# Nanobody against an ArsR family transcriptional regulator: interface notes

## Sequences

Target, an ArsR family transcriptional regulator (possibly one domain of it): MSIQAILDSQQRLVILRSLLDIGGAANESILNDCLDQLGTGRVTRDRVKTLLAWLEEQGLVRIERLAQVQVAHLTGRGQDVAEGRATVPGIKKPRAED

Binder, the starting nanobody: QVQLVESGGGPVEAGGSLRLSCAASGRTSSIFLMAWFRQAPGKEREFLSVLMWSGGIPSIADSVKGRFTMSRDPAKITVYLQMNGLKPEDTAVYYCAALLKDNIGLNPDNPDNLDWGQGTQVTVSS

Computed backbone of the complex, before any changes:
Amino acid sequence: MSIQAILDSQQRLVILRSLLDIGGAANESILNDCLDQLGTGRVTRDRVKTLLAWLEEQGLVRIERLAQVQVAHLTGRGQDVAEGRATVPGIKKPRAED
Amino acid sequence: QVQLVESGGGPVEAGGSLRLSCAASGRTSSIFLMAWFRQAPGKEREFLSVLMWSGGIPSIADSVKGRFTMSRDPAKITVYLQMNGLKPEDTAVYYCAALLKDNIGLNPDNPDNLDWGQGTQVTVSS
């Protein structure tokens, strides 16, 4: 078990949960605020982009690129993972015991 | 930089409990995460737990899950390791570590990227 893997898994879940709670879409600035509010801590803008790129690769978000911002859109599979109906290696489970 | 001071170690009988503390001072507003490790004689340093300082949920290593828990006190800028059901195999020097926000882009699994405390000895007798 590594610290980087733990960070990745927690922050990926926070992003999916935040998108679900917001109504399905948010830009990277809003997602960084969510990371801070939900206790994983504020991170660099590049870190948020890296988290989003990984989630996009897994098909859990779709990234809309507008000028100099990214807007992440939760996919149906991303919603299933956020709600615990599906699991993906590298994302923390959303159960209270986790 | 940040200074980390562990305390609460000492001798304890098997089955007993200890609570370790790690108090941070210096550039404490820059702390991004804090972690606990231990190193037994003749063994490599072992990761035990980590939490993100902004109120994150701790993660605990499988080897001690169910016996050890991690928590923090933001007012005292202190993290704790509660150790229950201690076994002789838990005998080790326990270390606190921090990753500063300045170093978020660095690999936290490289120990050179962390700030370390001096350690506190835990000795579990049978």

Binder residues are numbered straight along the chain shown, not by an antibody scheme. Every structure and every effect on binding described here was computed, by a model that predicted the complex and scored its interface; nothing was measured.

## The site

ArsR family proteins are typically DNA-binding repressors, many of them responsive to metals. The nanobody was modelled against three neighbouring parts of the target: the N-terminal segment from Met1 through the helix carrying Ile6, Leu7 and Gln10; the loop from Gly39 to Thr44; and a stretch near the C-terminus with Lys92 and Arg95. The site was therefore a mixture of greasy side chains, exposed loop backbone and some positive charge.

In the starting design, binder Phe32 and Leu33 (CDR1) lay against target Leu7, and Phe47 (framework) covered Met1, Ile3 and Ile6. Met52 (CDR2) reached Leu7, Gln10 and Thr40. In CDR3, Pro108 touched Ile3 and Gln4, while Asp109 hydrogen-bonded to Ser2 and to the backbone of Ile3 and Gln4.

## CDR1 and position 105

The first mutant combined Phe32→Val/Gly105→Asn. Phe32 had touched target Leu7 and Gly41; Gly105, in CDR3, had made no lasting contact. The pair was computed to be strongly favorable and became the incumbent. The binder shifted on the target, Val32 now met Thr40, and the Asn105 side chain hydrogen-bonded to the backbone of Arg42 and Thr44. Those polar contacts may account for much of the gain, but the two replacements were not separated.

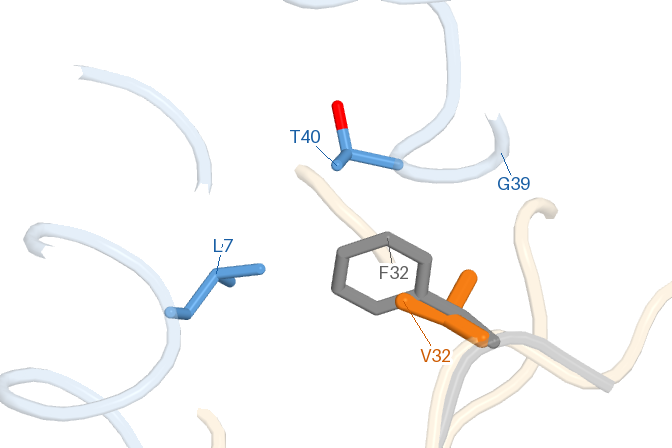
Phe32→Val, with the old side chain in gray, the new one in orange and target residues Leu7, Gly39 and Thr40 in blue. In every panel, a dashed line is a polar contact in that particular model; the text counts only contacts that most of the models share.

The next mutant made one replacement, Asn105→Gln, at the residue bonded to the backbone of target Arg42 and Thr44 and resting on Val43. It scored below the incumbent, which stayed in place. Gln105 kept the Arg42 bond and the Val43 contact but lost Thr44. The two side chains share the same amide group, so the extra length probably suited this spot less well.

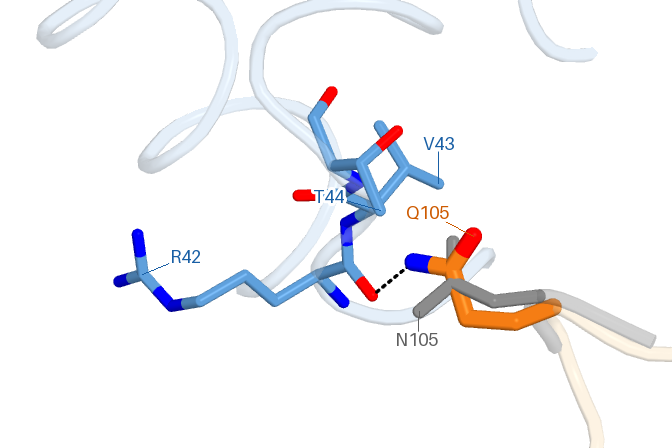
Asn105→Gln beside target residues Arg42, Val43 and Thr44.

Leu33→Tyr/Val50→Phe then enlarged two buried positions. Leu33 had been touching target Ile3, and Val50 (CDR2) had been touching Ile6. The calculation strongly disfavored the pair, and neither was kept. Tyr33 moved to Leu7 and Phe50 covered both Ile3 and Ile6, but the pose shifted, Phe47 let go of Met1, and Lys101 lost Gly39 and Gly41. The added bulk probably displaced the neighbours, though the two replacements cannot be told apart.

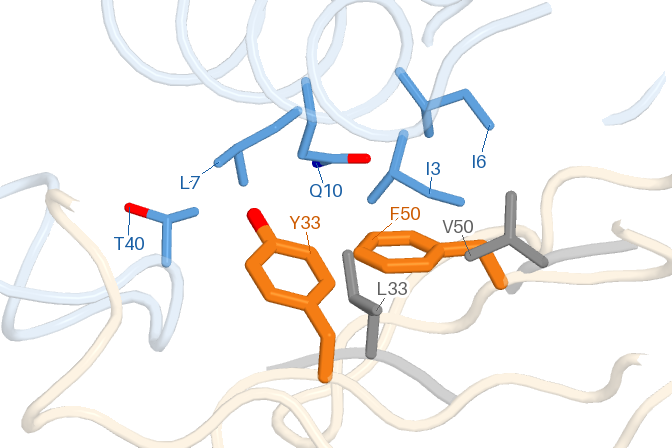
Leu33→Tyr and Val50→Phe near target residues Ile3, Ile6, Leu7, Gln10 and Thr40.

## Along the CDR3 loop

Asn105→Phe/Asp109→Gly/Leu114→Tyr changed three CDR3 positions. Asn105 held the target's 42–44 backbone, Asp109 bonded to the backbone of Ile3 and Gln4, and Leu114 only grazed Ile3. The mutant was predicted to bind much more weakly, and the incumbent stood. The model found no dependable placement, so no new contacts can be read. Phenylalanine and glycine both lack the polar side chains that had made those bonds, a plausible cause.

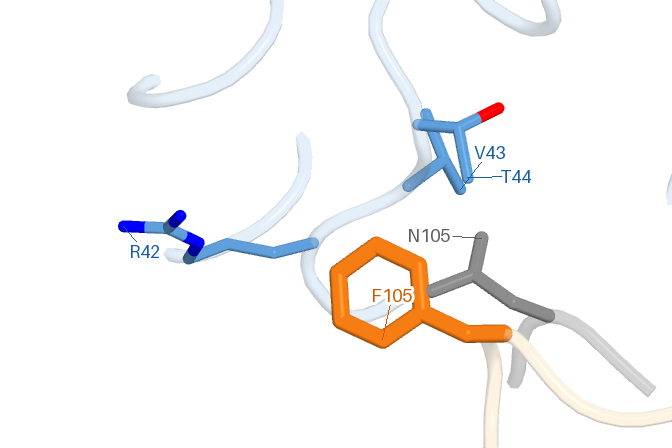
Asn105→Phe beside target residues Arg42, Val43 and Thr44.

Lys101→Pro was tried alone. Lys101 had rested against target Gly39 and Gly41. The modelled interface deteriorated, and lysine was retained. Pro101 made no lasting contact with the target; its short, rigid ring probably could not replace the long lysine chain across the glycines.

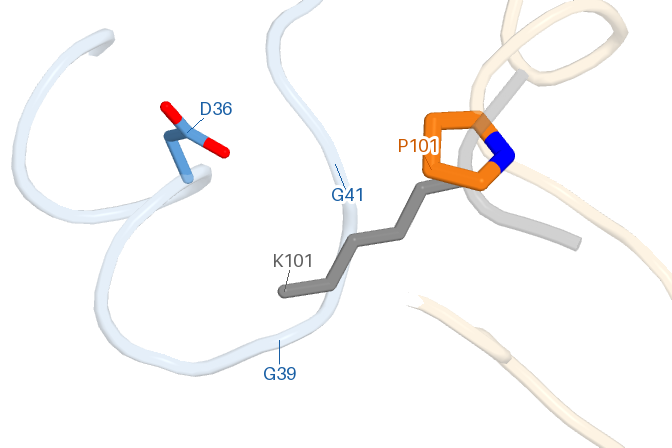
Lys101→Pro near target residues Asp36, Gly39 and Gly41.

Ser54→Ala/Ile104→Val/Asn105→Ser came next. Ser54 (CDR2) had grazed target Gln10 and Leu38, Ile104 had touched Leu7, Thr40 and Val43, and Asn105 had its usual backbone bonds. The set was computed to be unfavorable and was not carried forward. Val104 held Leu7 and Gly41, while Ser105 bonded only to the Thr44 backbone. The shorter serine's loss of Arg42 and Val43 is a likely contributor, but the other two replacements may have mattered too.

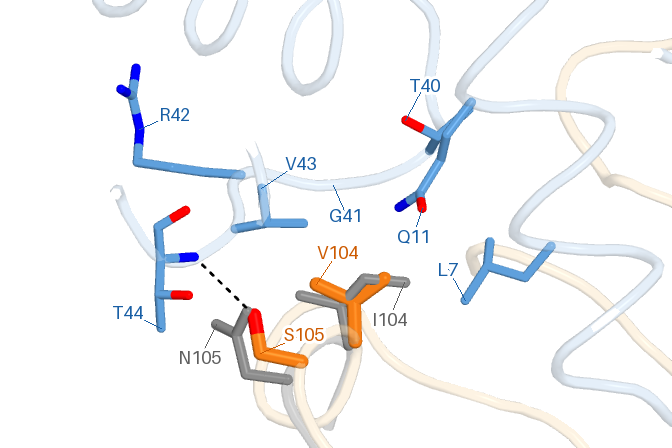
Ile104→Val and Asn105→Ser with target residues Leu7, Gln11, Thr40, Gly41, Arg42, Val43 and Thr44.

## CDR2 at position 59

Ser59→Asp was a single replacement at a residue touching target Met1 and Ile6. It scored above the incumbent and took its place. Asp59 stayed against Ile6 and formed a salt bridge with Lys92. Serine carries no charge, so the new attraction between opposite charges is the simplest explanation.

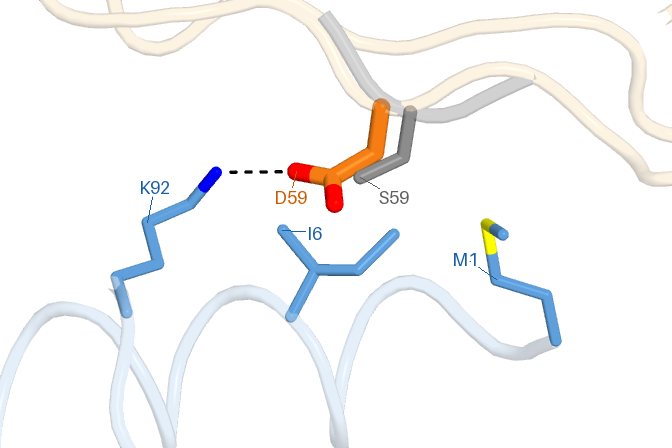
Ser59→Asp near target residues Met1, Ile6 and Lys92.

Ser54→Gly/Asp59→Glu followed. Ser54 still only brushed target Gln10 and Leu38, while Asp59 held Ile6 and Lys92. This mutant was predicted to bind more weakly, and Ser54 and Asp59 were kept. Glu59 preserved the salt bridge and even added contact with Met1; Gly54 lost its slight contacts. The listed contacts do not clearly explain the result, and the two replacements were not separated.

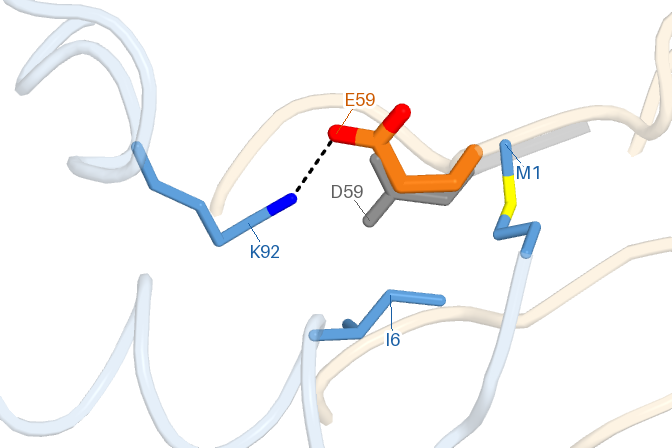
Asp59→Glu near target residues Met1, Ile6 and Lys92.

## CDR3 with CDR1 and CDR2

Val32→Thr/Ile104→Gly/Asp109→Asn touched two loops. Val32 had met target Thr40, Ile104 had covered Leu7, Thr40, Gly41 and Val43, and Asp109 had bonded to the backbone of Ile3 and Gln4. The calculation came out heavily against the set, and the incumbent was unchanged. No trustworthy pose emerged. Glycine's missing side chain would have left Ile104's greasy contacts empty, one possible cause among three replacements.

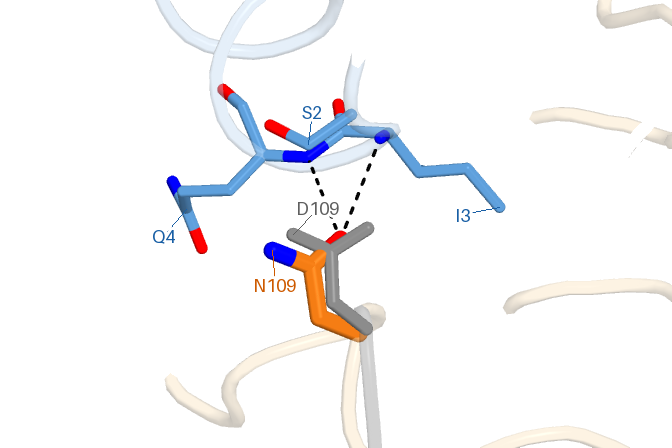
Asp109→Asn near target residues Ser2, Ile3 and Gln4.

Ser54→Glu/Ile104→Phe/Asp109→Glu replaced a marginal CDR2 residue and the two CDR3 residues just described. The mutant scored far below the incumbent and was dropped. Phe104 still touched target Leu7, Thr40 and Val43 and added Gln11, and Glu109 kept the backbone bonds to Ile3 and Gln4 while gaining one to Ser2. Phe47, however, lost Ile3. With so many contacts preserved, the size of the drop is not well explained; extra bulk at 104 and 109 may have strained the fit.

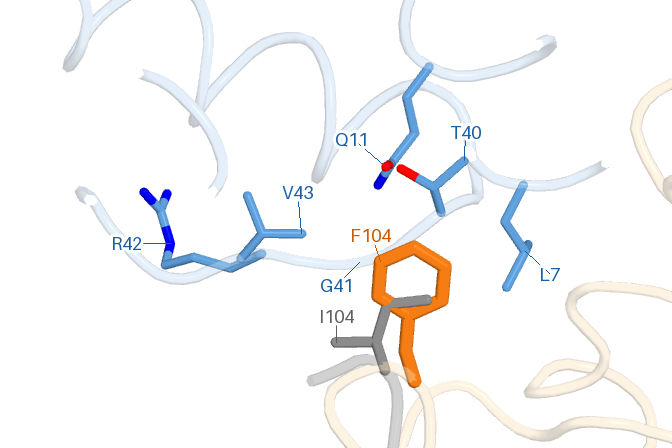
Ile104→Phe with target residues Leu7, Gln11, Thr40, Gly41, Arg42 and Val43.

Met52→Ser/Gly56→Trp/Asp109→Val came after it. Met52 had covered target Gln10, Gly56 had grazed Arg95, and Asp109 had its backbone bonds. The combination was computed to be very unfavorable, and none of it was kept. The model again gave no reliable placement. Valine cannot make the side-chain hydrogen bonds of aspartate, which may have contributed, but the blame cannot be divided.

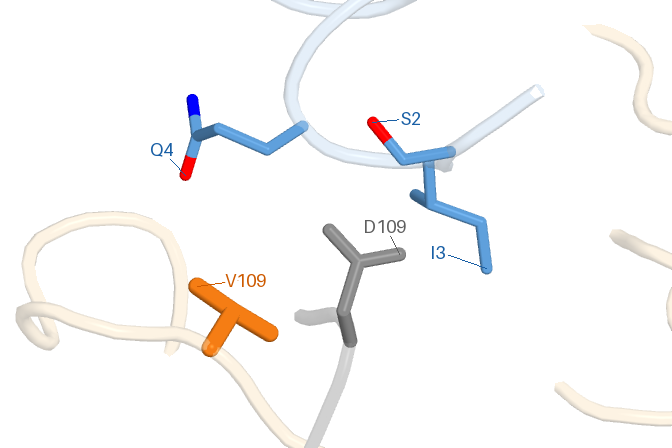
Asp109→Val near target residues Ser2, Ile3 and Gln4, laid onto the earlier design's pose.

## Position 108 and its neighbours

Pro108→Leu was tested alone at a residue touching target Ile3 and Gln4. The modelled interface worsened, and proline stayed. Leu108 kept both contacts and Val50 gained Ile3, but Ile104 lost Leu7, and Asp109 lost Ser2 and its bond to the Ile3 backbone. The bulkier side chain probably disturbed its neighbours.

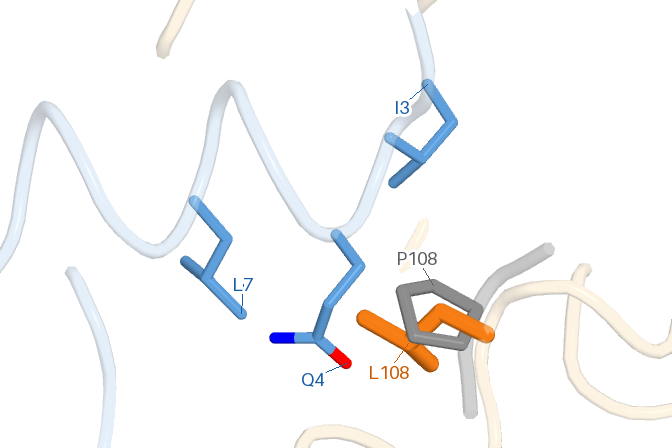
Pro108→Leu near target residues Ile3, Gln4 and Leu7.

Ile104→Val/Leu106→Lys/Pro108→Ala changed the same stretch. Ile104 had touched target Leu7, Thr40, Gly41 and Val43, Leu106 had grazed Gln4, and Pro108 had covered Ile3 and Gln4. The set was favored by the calculation, and all three replacements entered the incumbent. Val104 kept Leu7 and Gly41, Lys106 still only grazed Gln4, and Ala108 held both its contacts while its backbone bonded to Gln4. Asp109 gained a bond to Ser2. Smaller side chains at 104 and 108 may have let the loop settle closer, though no single replacement can be credited.

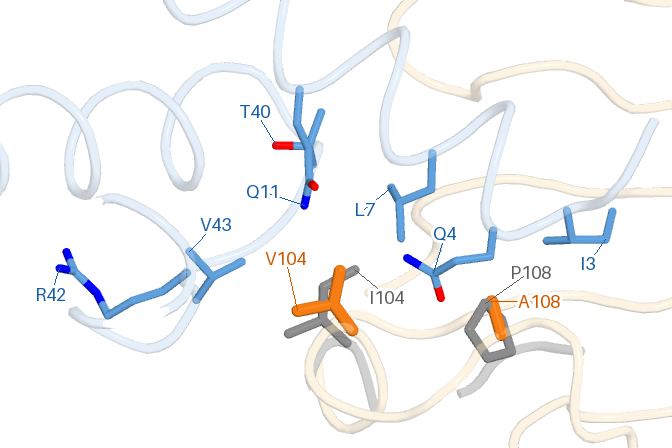
Ile104→Val and Pro108→Ala with target residues Ile3, Gln4, Leu7, Gln11, Thr40, Arg42 and Val43.

## Across CDR2 and CDR3

Asp59→Tyr/Asn105→His/Asp109→Arg replaced three polar contact residues. Asp59 paired with target Lys92, Asn105 held the Arg42 and Thr44 backbone, and Asp109 bonded to Ser2 and the backbone of Ile3 and Gln4. The mutant was predicted to bind far more weakly, leaving the incumbent as it was. Its pose was too uncertain to read. Tyrosine has no negative charge to pair with Lys92, so losing that salt bridge probably hurt, alongside whatever the other two did.

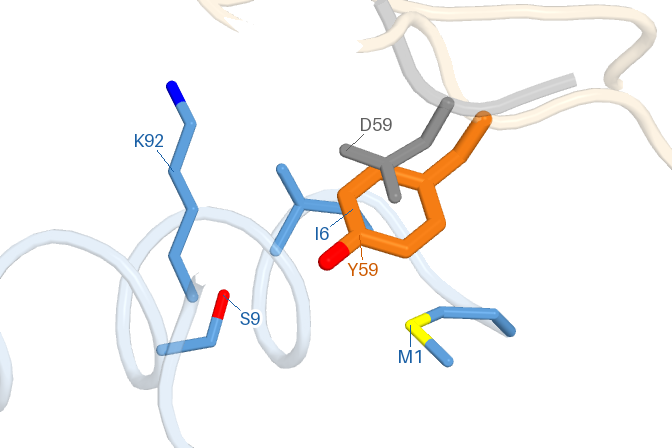
Asp59→Tyr near target residues Met1, Ile6, Ser9 and Lys92.

Met52→Phe/Asn105→Gly altered a greasy contact and a polar one. Met52 had touched target Gln10 and Lys92; Asn105 had its backbone bonds. The calculation strongly disfavored the pair, and both original residues remained. Phe52 gained Ile6 and Leu7, but Gly105 touched nothing lastingly, and Val104 lost Leu7. The missing asparagine side chain is the likelier cause, though this pair alone cannot prove it.

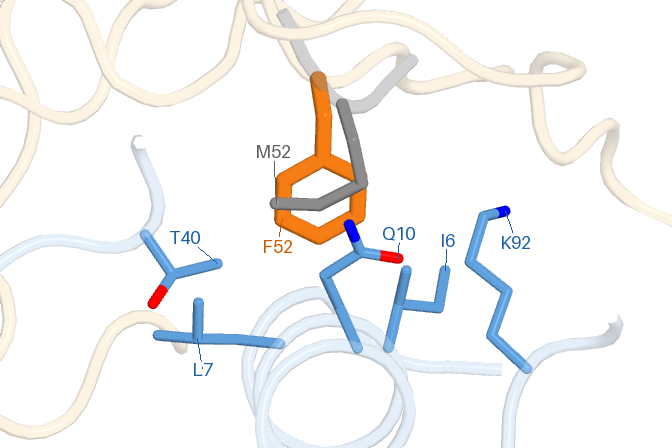
Met52→Phe near target residues Ile6, Leu7, Gln10, Thr40 and Lys92.

Leu99→Tyr/Lys101→Tyr/Asp109→Ser was the last mutant. Leu99 had grazed target Leu7, Lys101 had rested on Gly41, and Asp109 had bonded to Ser2 and the Ile3 and Gln4 backbone. It scored far below the incumbent and was rejected. Tyr99 settled on Leu7, Tyr101 kept Gly41, and Ser109 retained the two backbone bonds but lost Ser2. Val50 and Val104 also lost contacts with Ile3 and Leu7, perhaps because the two bulky tyrosines crowded the loop.

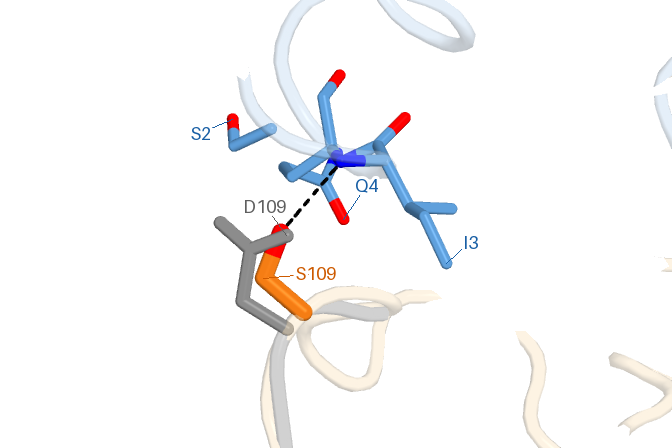
Asp109→Ser near target residues Ser2, Ile3 and Gln4.

## Final design

The best design carried Phe32→Val, Ser59→Asp, Ile104→Val, Gly105→Asn, Leu106→Lys and Pro108→Ala. It was predicted to bind far more tightly than the start, and the model was confident of its interface.

Final nanobody: QVQLVESGGGPVEAGGSLRLSCAASGRTSSIVLMAWFRQAPGKEREFLSVLMWSGGIPDIADSVKGRFTMSRDPAKITVYLQMNGLKPEDTAVYYCAALLKDNVNKNADNPDNLDWGQGTQVTVSS

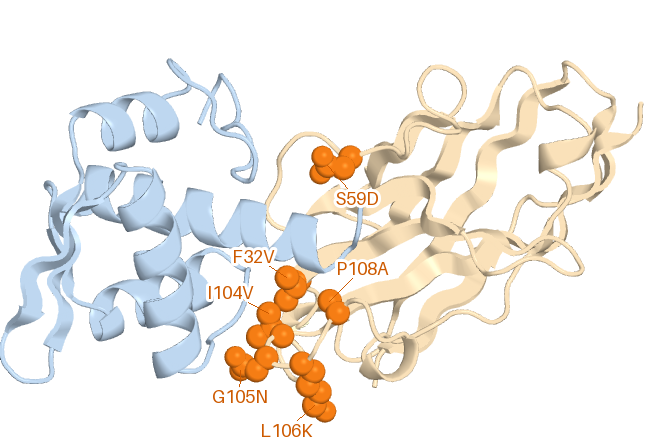
The whole final complex, with the target in pale blue, the binder in pale orange and the side chains that differ from the start as orange spheres.

## What this site wants from a binder

The predictions favored a compact greasy core edged with well-placed polar groups. Over the target's Ile3, Ile6 and Leu7, that meant medium-sized side chains: leucine at 33, valine at 50 and valine at 104. Enlarging 33 and 50 together scored much worse, and phenylalanine or glycine at 104 appeared only in losing sets. Valine at 104 appeared in one losing set and one winning set, so its own effect remains open.

At 105, asparagine was the best residue tried, reaching the backbone of Arg42 and Thr44. Glutamine alone was worse, and serine, glycine, phenylalanine and histidine all came in losing combinations. At 59, aspartate was favored on its own, pairing with Lys92; glutamate kept that pairing but lost in company with Gly54, so charge alone may not be enough.

Aspartate at 109 is best left alone: all six alternatives lost, though always alongside other changes. At 108, leucine is to be avoided, while alanine did well as part of a set. Proline at 101 is also disfavored, since lysine's contact with the glycine loop was lost with it. Methionine at 52 was never improved upon, but its replacements were never tested alone.